An aspartate lies among the valine, leucine and alanine side chains of one target helix, a negative charge on an otherwise greasy stretch. The target is heptaprenyl pyrophosphate synthase subunit A from Macrococcus, and the binder is an 86-residue minibinder. Every structure here is modelled, and every effect on binding is a computed judgement of that model rather than a measurement.

Target sequence: MSFYERFLNDIDQLKKRYPFFEMIQVNQDILAQTKLLDLDDQTKCAILAIDTSMRMQDMVDDSNKDRYVLSTDLLSALFYRYLASPFQQTQYQVLTECVARQNELKQLYSQSNDPVVKEKIDNIFVTPFMA

Starting binder: SIDIKSYIEKLKKYTDDPEFALLVILFFIAKQNPSEDKIVDIFREFIKIFDISKEELKKIVKKHLKKMIIFSDEIKKKILNALEKL

Predicted complex (target, then binder):
Amino acid sequence: MSFYERFLNDIDQLKKRYPFFEMIQVNQDILAQTKLLDLDDQTKCAILAIDTSMRMQDMVDDSNKDRYVLSTDLLSALFYRYLASPFQQTQYQVLTECVARQNELKQLYSQSNDPVVKEKIDNIFVTPFMA
Amino acid sequence: SIDIKSYIEKLKKYTDDPEFALLVILFFIAKQNPSEDKIVDIFREFIKIFDISKEELKKIVKKHLKKMIIFSDEIKKKILNALEKL
């Protein structure tokens, strides 16, 4: 079973238990880049979970917040569970630093509309693992 | 802003497991970066809705913080201080 099949199975189980849960489609460029990384499947699943969670957070508005805020928090909880068995302290620290850096870049992007900054935002969770 | 009571009530509707539910709450706290007093309010509302004791909540949160390297030492300290105020 590929890491992506494992991730989608875990999402299906989450949807069955939490019918209010919603998720956007996994970003296909991030999926393709993640497949190429020299990382274990748990870390790859964690990348998909946190990347999708952060993209959905950008989409939160008054019309969807009752569904999306909880759903993004559920995805973030899944991210931690992937890195907890076995515990991946280094990957944990790297990816949580990526969250903080992405928020800084989003603020910069809102002021500049610089496409180079947007590319960094879009790839933030795979960049630290690329050679 | 998010209505905390409504958020926790929706979470309770979909899970009876306070261990998983508190993990979700900790991510909410880490993302929203609320004040220490607001974290106390969140935990008190959780205790009421999930019908657990203060001691059970403290045990679960400390278990999660022990396994999790939470986003920053500042947020971890605010959570621990909030537990002492319950």

That aspartate is the target's D73, which takes a hydrogen bond from binder Y7 and a salt bridge from binder K31. Nearby, the binder's second helix lays F20, L23, V24, F27 and F28 along the target. Each mutant is compared with the parent sequence, meaning the best design so far.

In silico, S1Y+I70K should lower affinity for the target. In the parent, binder S1 only grazes target K65, and binder I70 has no steady partner. The mutant cannot be placed reliably, and such faint original contacts do not explain the loss.

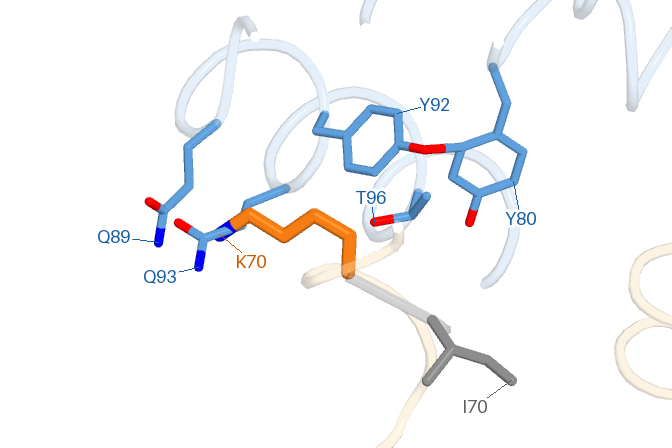
I70K laid onto the parent's pose near target Y80, Q89, Y92, Q93 and T96, with the old side chain gray, the new one orange and target residues blue. Only one of the repeated predictions is pictured each time, with dashes for its possible hydrogen bonds; only those that persist from model to model count as bonds in the text.

My guess is that D16L+K67D weakens binding. Binder D16 has no lasting contact, while binder K67 brushes target F87 and Y92. One change removes a charge and the other reverses one, but the mutant's pose is too uncertain to show which matters.

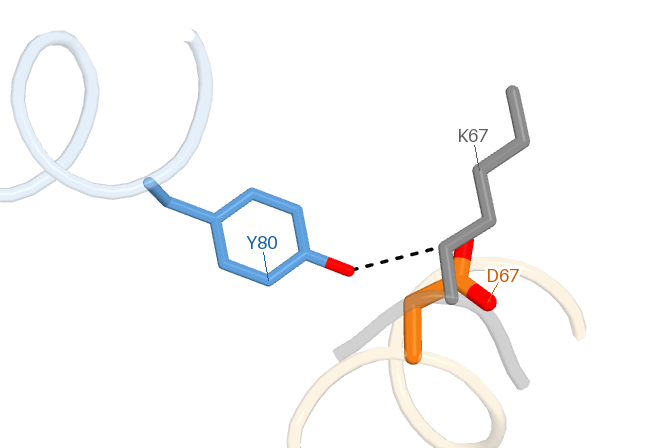
K67D beside target Y80.

Binding is evaluated for L23Q+K67L, which is predicted to hurt it badly. Binder L23 rests against target A77, whose methyl group offers nothing to a glutamine's amide. That mismatch is a plausible cause, though no dependable pose emerges and binder K67 changes too.

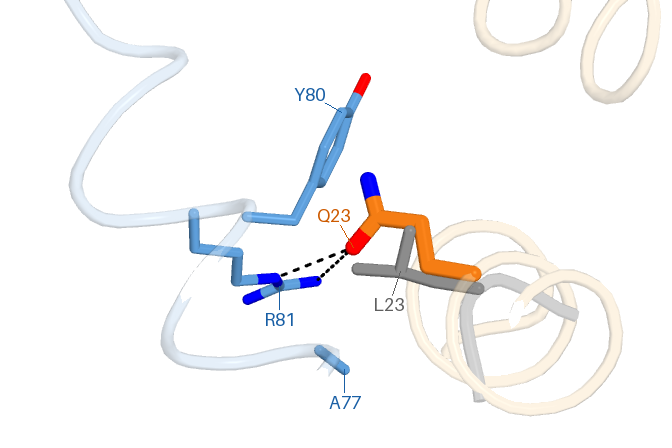
L23Q with target A77, Y80 and R81.

With L11M+I70L, the binder likely ranks above the parent sequence. Binder L11 only skims target L70, whereas M11 settles against target L70 and L74, perhaps because its unbranched chain reaches farther. The binder's new L70 also makes light contact with target Y92. Both changes are carried forward.

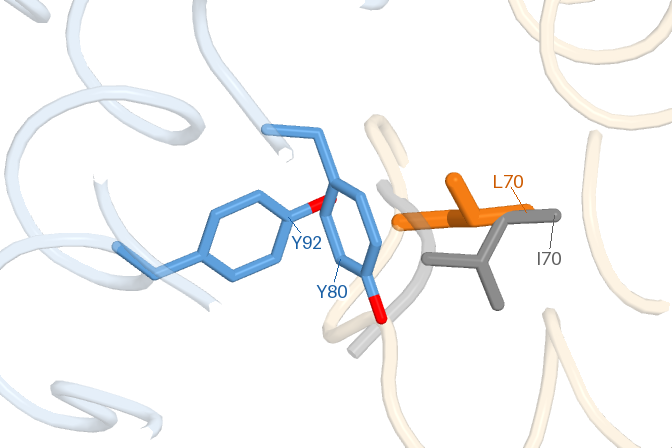
I70L near target Y80 and Y92.

In the F20Y+L70M variant, the binder's predicted hold on the target is much weaker. Binder F20 nestles among target Y18, L74, A77 and R81, where tyrosine's hydroxyl might be buried without a partner. This remains an inference, since the pose is unresolved and the binder's L70, near target Y92, is also replaced.

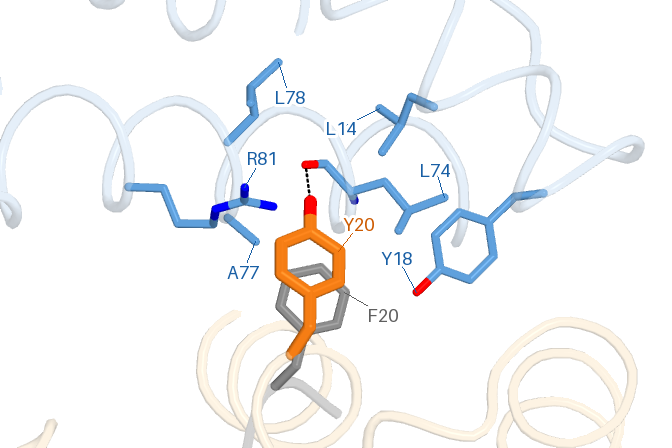
F20Y among target L14, Y18, L74, A77, L78 and R81.

In silico, S1E+Y7F should sharply lower affinity. Binder Y7 leans on target L70 and hydrogen-bonds to target D73, and phenylalanine lacks the hydroxyl for that bond. Binder S1 bonds to target K65 through its backbone, which glutamate could in principle preserve. The hydroxyl is thus the likelier loss, although the model offers no firm pose.

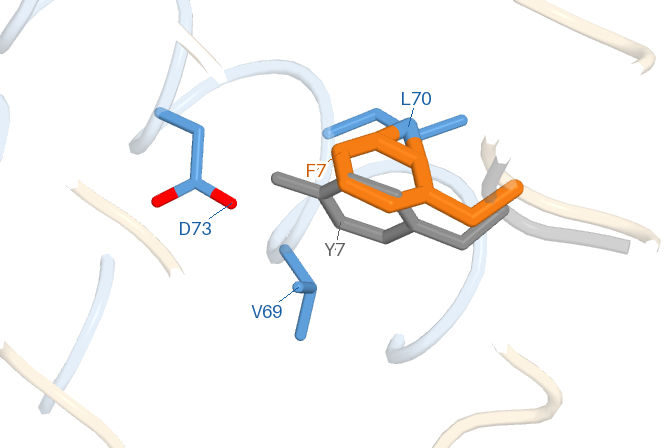
Y7F with target V69, L70 and D73.

My guess is that I2Q+F28H weakens binding greatly. Binder I2 lies against target K65 and V69, and binder F28 against target V69 and D73. The mutant finds no settled position, possibly because both hydrophobic partners of the valine become polar.

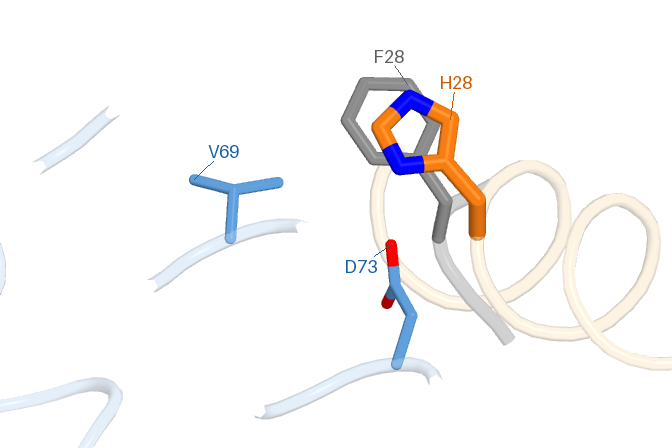
F28H beside target V69 and D73.

Binding is evaluated for T15S+F20W, which is predicted to help. Binder W20 keeps the phenylalanine's contacts with target L74, A77 and R81 and hydrogen-bonds to target Y18, while the smaller binder S15 eases away from that tyrosine. An indole offers a broader surface and a hydrogen-bond donor, which may suit this partly polar pocket. Elsewhere, the backbone of binder I69 gains a bond to target Y92. Both changes join the parent sequence.

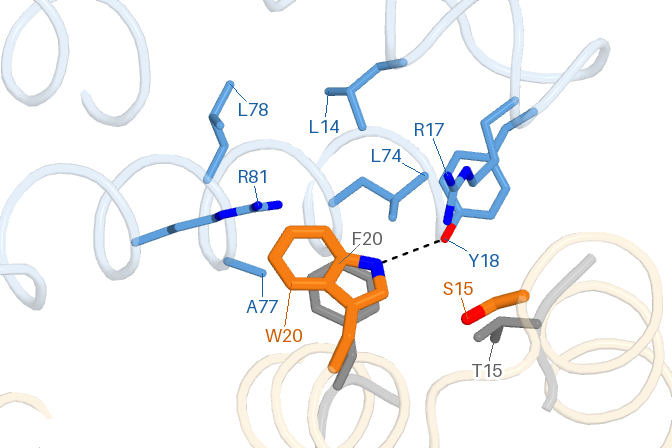
F20W and T15S with target L14, R17, Y18, L74, A77, L78 and R81.

With W20F+I69G, the binder likely ranks far below the parent sequence. Binder F20 occupies the same pocket but cannot hydrogen-bond to target Y18. Binder G69 gives up the isoleucine's packing against target Y92 and Q93, along with the backbone bond to Y92. Either loss could contribute.

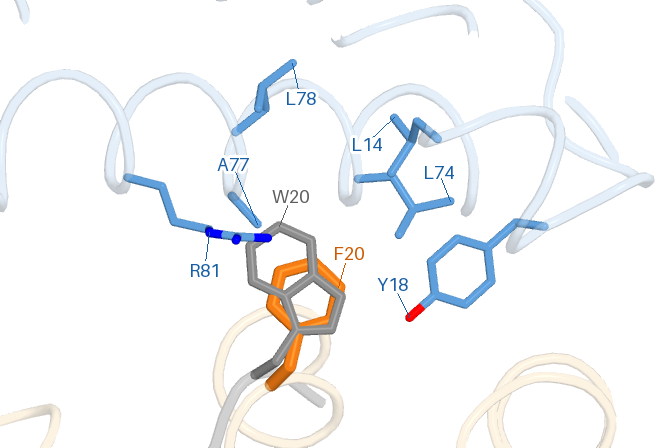
W20F among target L14, Y18, L74, A77, L78 and R81.

In the M11H+L23F variant, the computed hold on the target is far weaker. Binder M11 fits against target Y18, L70 and L74, and binder L23 against target A77 and Y80. Rigid rings may fit poorly where these pliable chains sit, but there is no trustworthy pose to check.

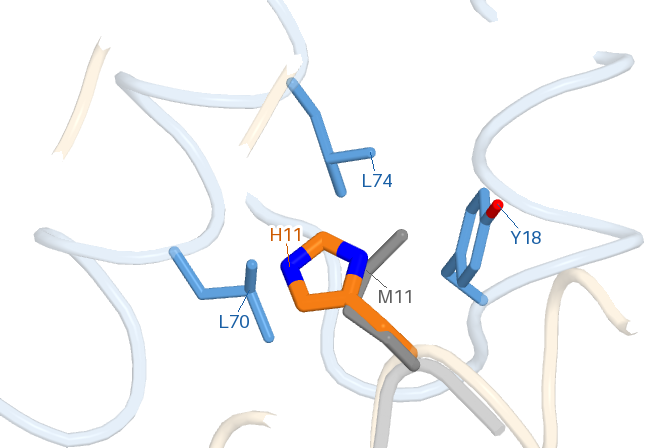
M11H laid onto the parent's pose, with target Y18, L70 and L74.

In silico, F27M+M68D should lower affinity substantially. Binder F27 covers target S76, A77 and Y80, and binder M68 also touches Y80. The mutant's placement is uncertain, but trading a flat ring for a flexible chain and a greasy chain for a carboxylate probably leaves that tyrosine poorly covered.

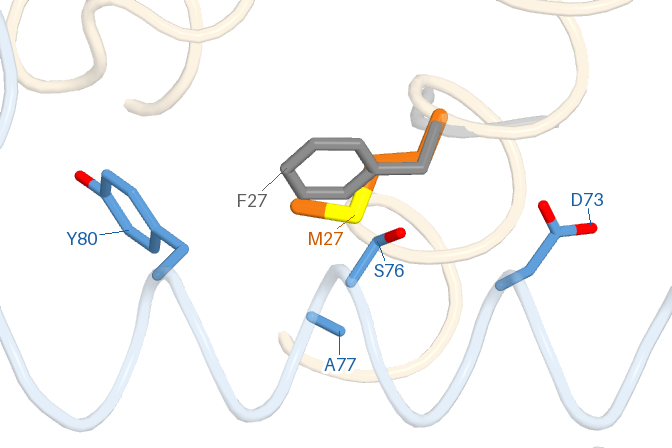
F27M laid onto the parent's pose, with target D73, S76, A77 and Y80.

My guess is that Y7I+W20T severely weakens binding. Isoleucine cannot reproduce binder Y7's bond to target D73, and threonine is much too small to span target Y18, L74, A77 and R81 as binder W20 does. No convincing complex is modelled, and the two effects cannot be separated.

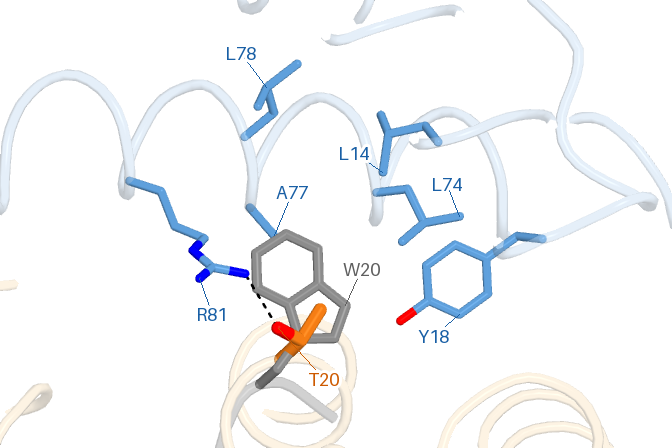
W20T among target L14, Y18, L74, A77, L78 and R81.

Binding is evaluated for S1A+F27R, which is predicted to do it great harm. Binder S1 has only a glancing contact with target K65, so suspicion falls on binder F27. Arginine would bring a charge to the uncharged patch of target S76, A77 and Y80, though the model cannot position this mutant with confidence.

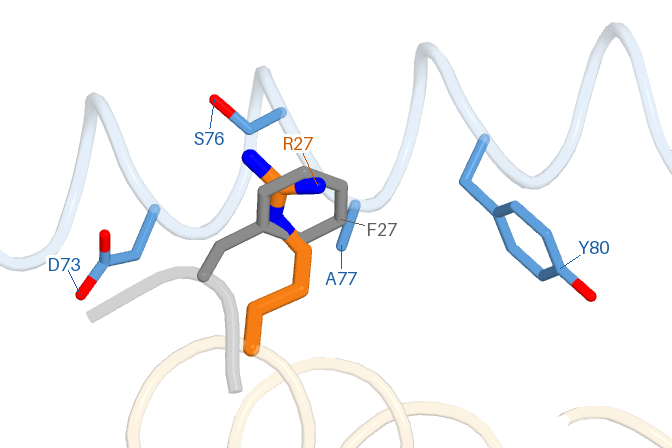
F27R with target D73, S76, A77 and Y80.

With Y14N+V24A, the binder likely ranks above the parent sequence. Both side chains shrink yet keep their partners: binder N14 meets target Y18, P19 and F20, and binder A24 meets target D73 and L74. Less bulk may let the binder reseat, since its K10 and M11 now reach target F20 and its S15 hydrogen-bonds to target R17. Binder W20 loses its bond to target Y18, so that bond appears dispensable. Both changes are kept.

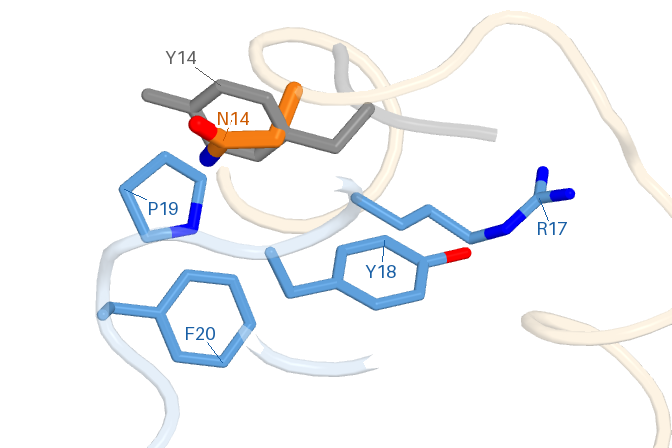
Y14N with target R17, Y18, P19 and F20.

In the W20F+I69G variant of this new parent, the predicted hold is much weaker. Binder F20 retains most of the tryptophan's neighbours, touching target L74 but no longer R17, and binder M11 loses target F20 and L74. Binder I69 only grazes target Q89 in this parent, which points toward the smaller ring without proving it responsible.

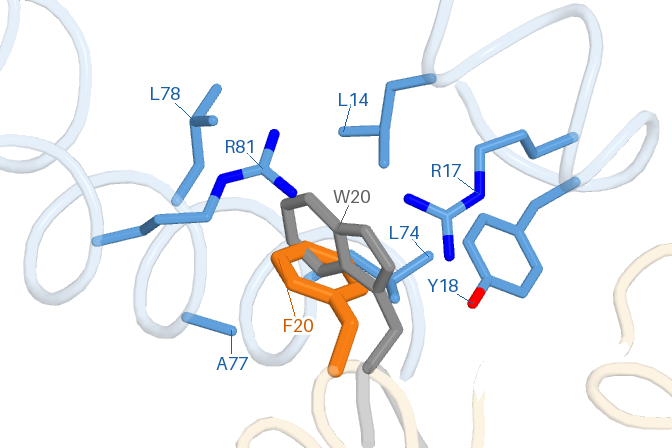
W20F among target L14, R17, Y18, L74, A77, L78 and R81.

In silico, K10H+W20F should lower affinity steeply. Binder H10 keeps the lysine's contact with target F20 but misses target L70, binder F20 falls short of target R17, and binder Y7 loses its bond to target D73. A large predicted loss now accompanies W20F with different partner changes, suggesting that the tryptophan matters.

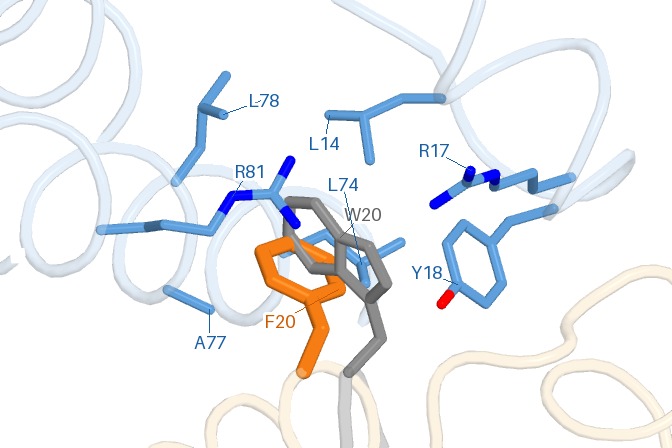
W20F with target L14, R17, Y18, L74, A77, L78 and R81.

My guess is that M11L+K13G weakens binding considerably. Binder L11 touches target L70 and L74 and bonds to target Y18 through its backbone, but lacks the methionine's packing against target Y18 and F20. Binder K13 has no steady target contact, yet glycine there may loosen the first helix. Consistent with that, binder N14 shifts from target Y18 and F20 toward K16 and R17.

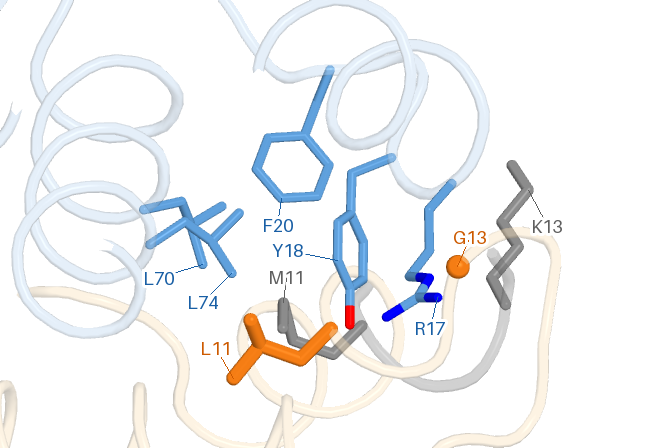
M11L and K13G with target R17, Y18, F20, L70 and L74.

Binding is evaluated for K31R+I69G, which is predicted to hurt it. Binder R31 preserves the salt bridge to target D73 and touches target Q57, but drops the lysine's hydrogen bond to target T72. Binder G69 just brushes target Y92, and binder K67 slips off target Y80. Charge alone may not be enough at position 31, though the glycine could equally be responsible.

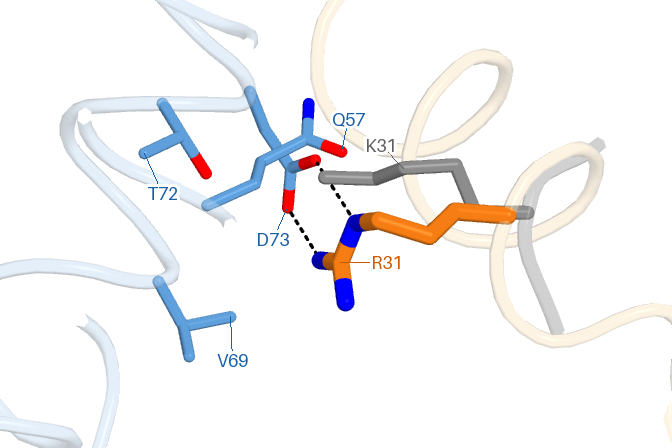
K31R with target Q57, V69, T72 and D73.

The best design carries L11M+Y14N+T15S+F20W+V24A+I70L. It has a confidently modelled interface and is predicted to bind far better than the starting binder.

Final binder: SIDIKSYIEKMKKNSDDPEWALLAILFFIAKQNPSEDKIVDIFREFIKIFDISKEELKKIVKKHLKKMILFSDEIKKKILNALEKL

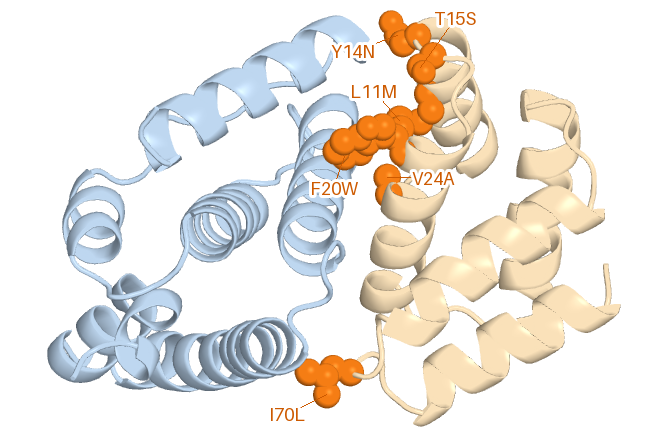
The final complex, with the target pale blue, the binder pale orange and side chains that differ from the start as orange spheres.

The predictions favor a binder that gives target D73 polar partners and surrounds them with hydrophobic packing. Binder Y7 supplies a hydroxyl, and binder K31 a positive charge that also reaches target T72. Position 20 favors tryptophan, spread among target L14, R17, Y18, A77, L78 and R81, and position 11 a flexible methionine against target Y18, F20 and L74. Binder L23, F27 and M68 cover target Y80, binder I2 and F28 cover target V69, and binder L70 rests against target Y92, Q93 and T96. Smaller side chains suit binder positions 14, 15 and 24.

The same predictions argue against shrinking binder W20, removing the hydroxyl of binder Y7, placing polar or charged groups at binder positions 2, 23, 27, 28 or 68, and putting glycine at 13 or 69. Because the changes come in pairs, each single preference is an inference.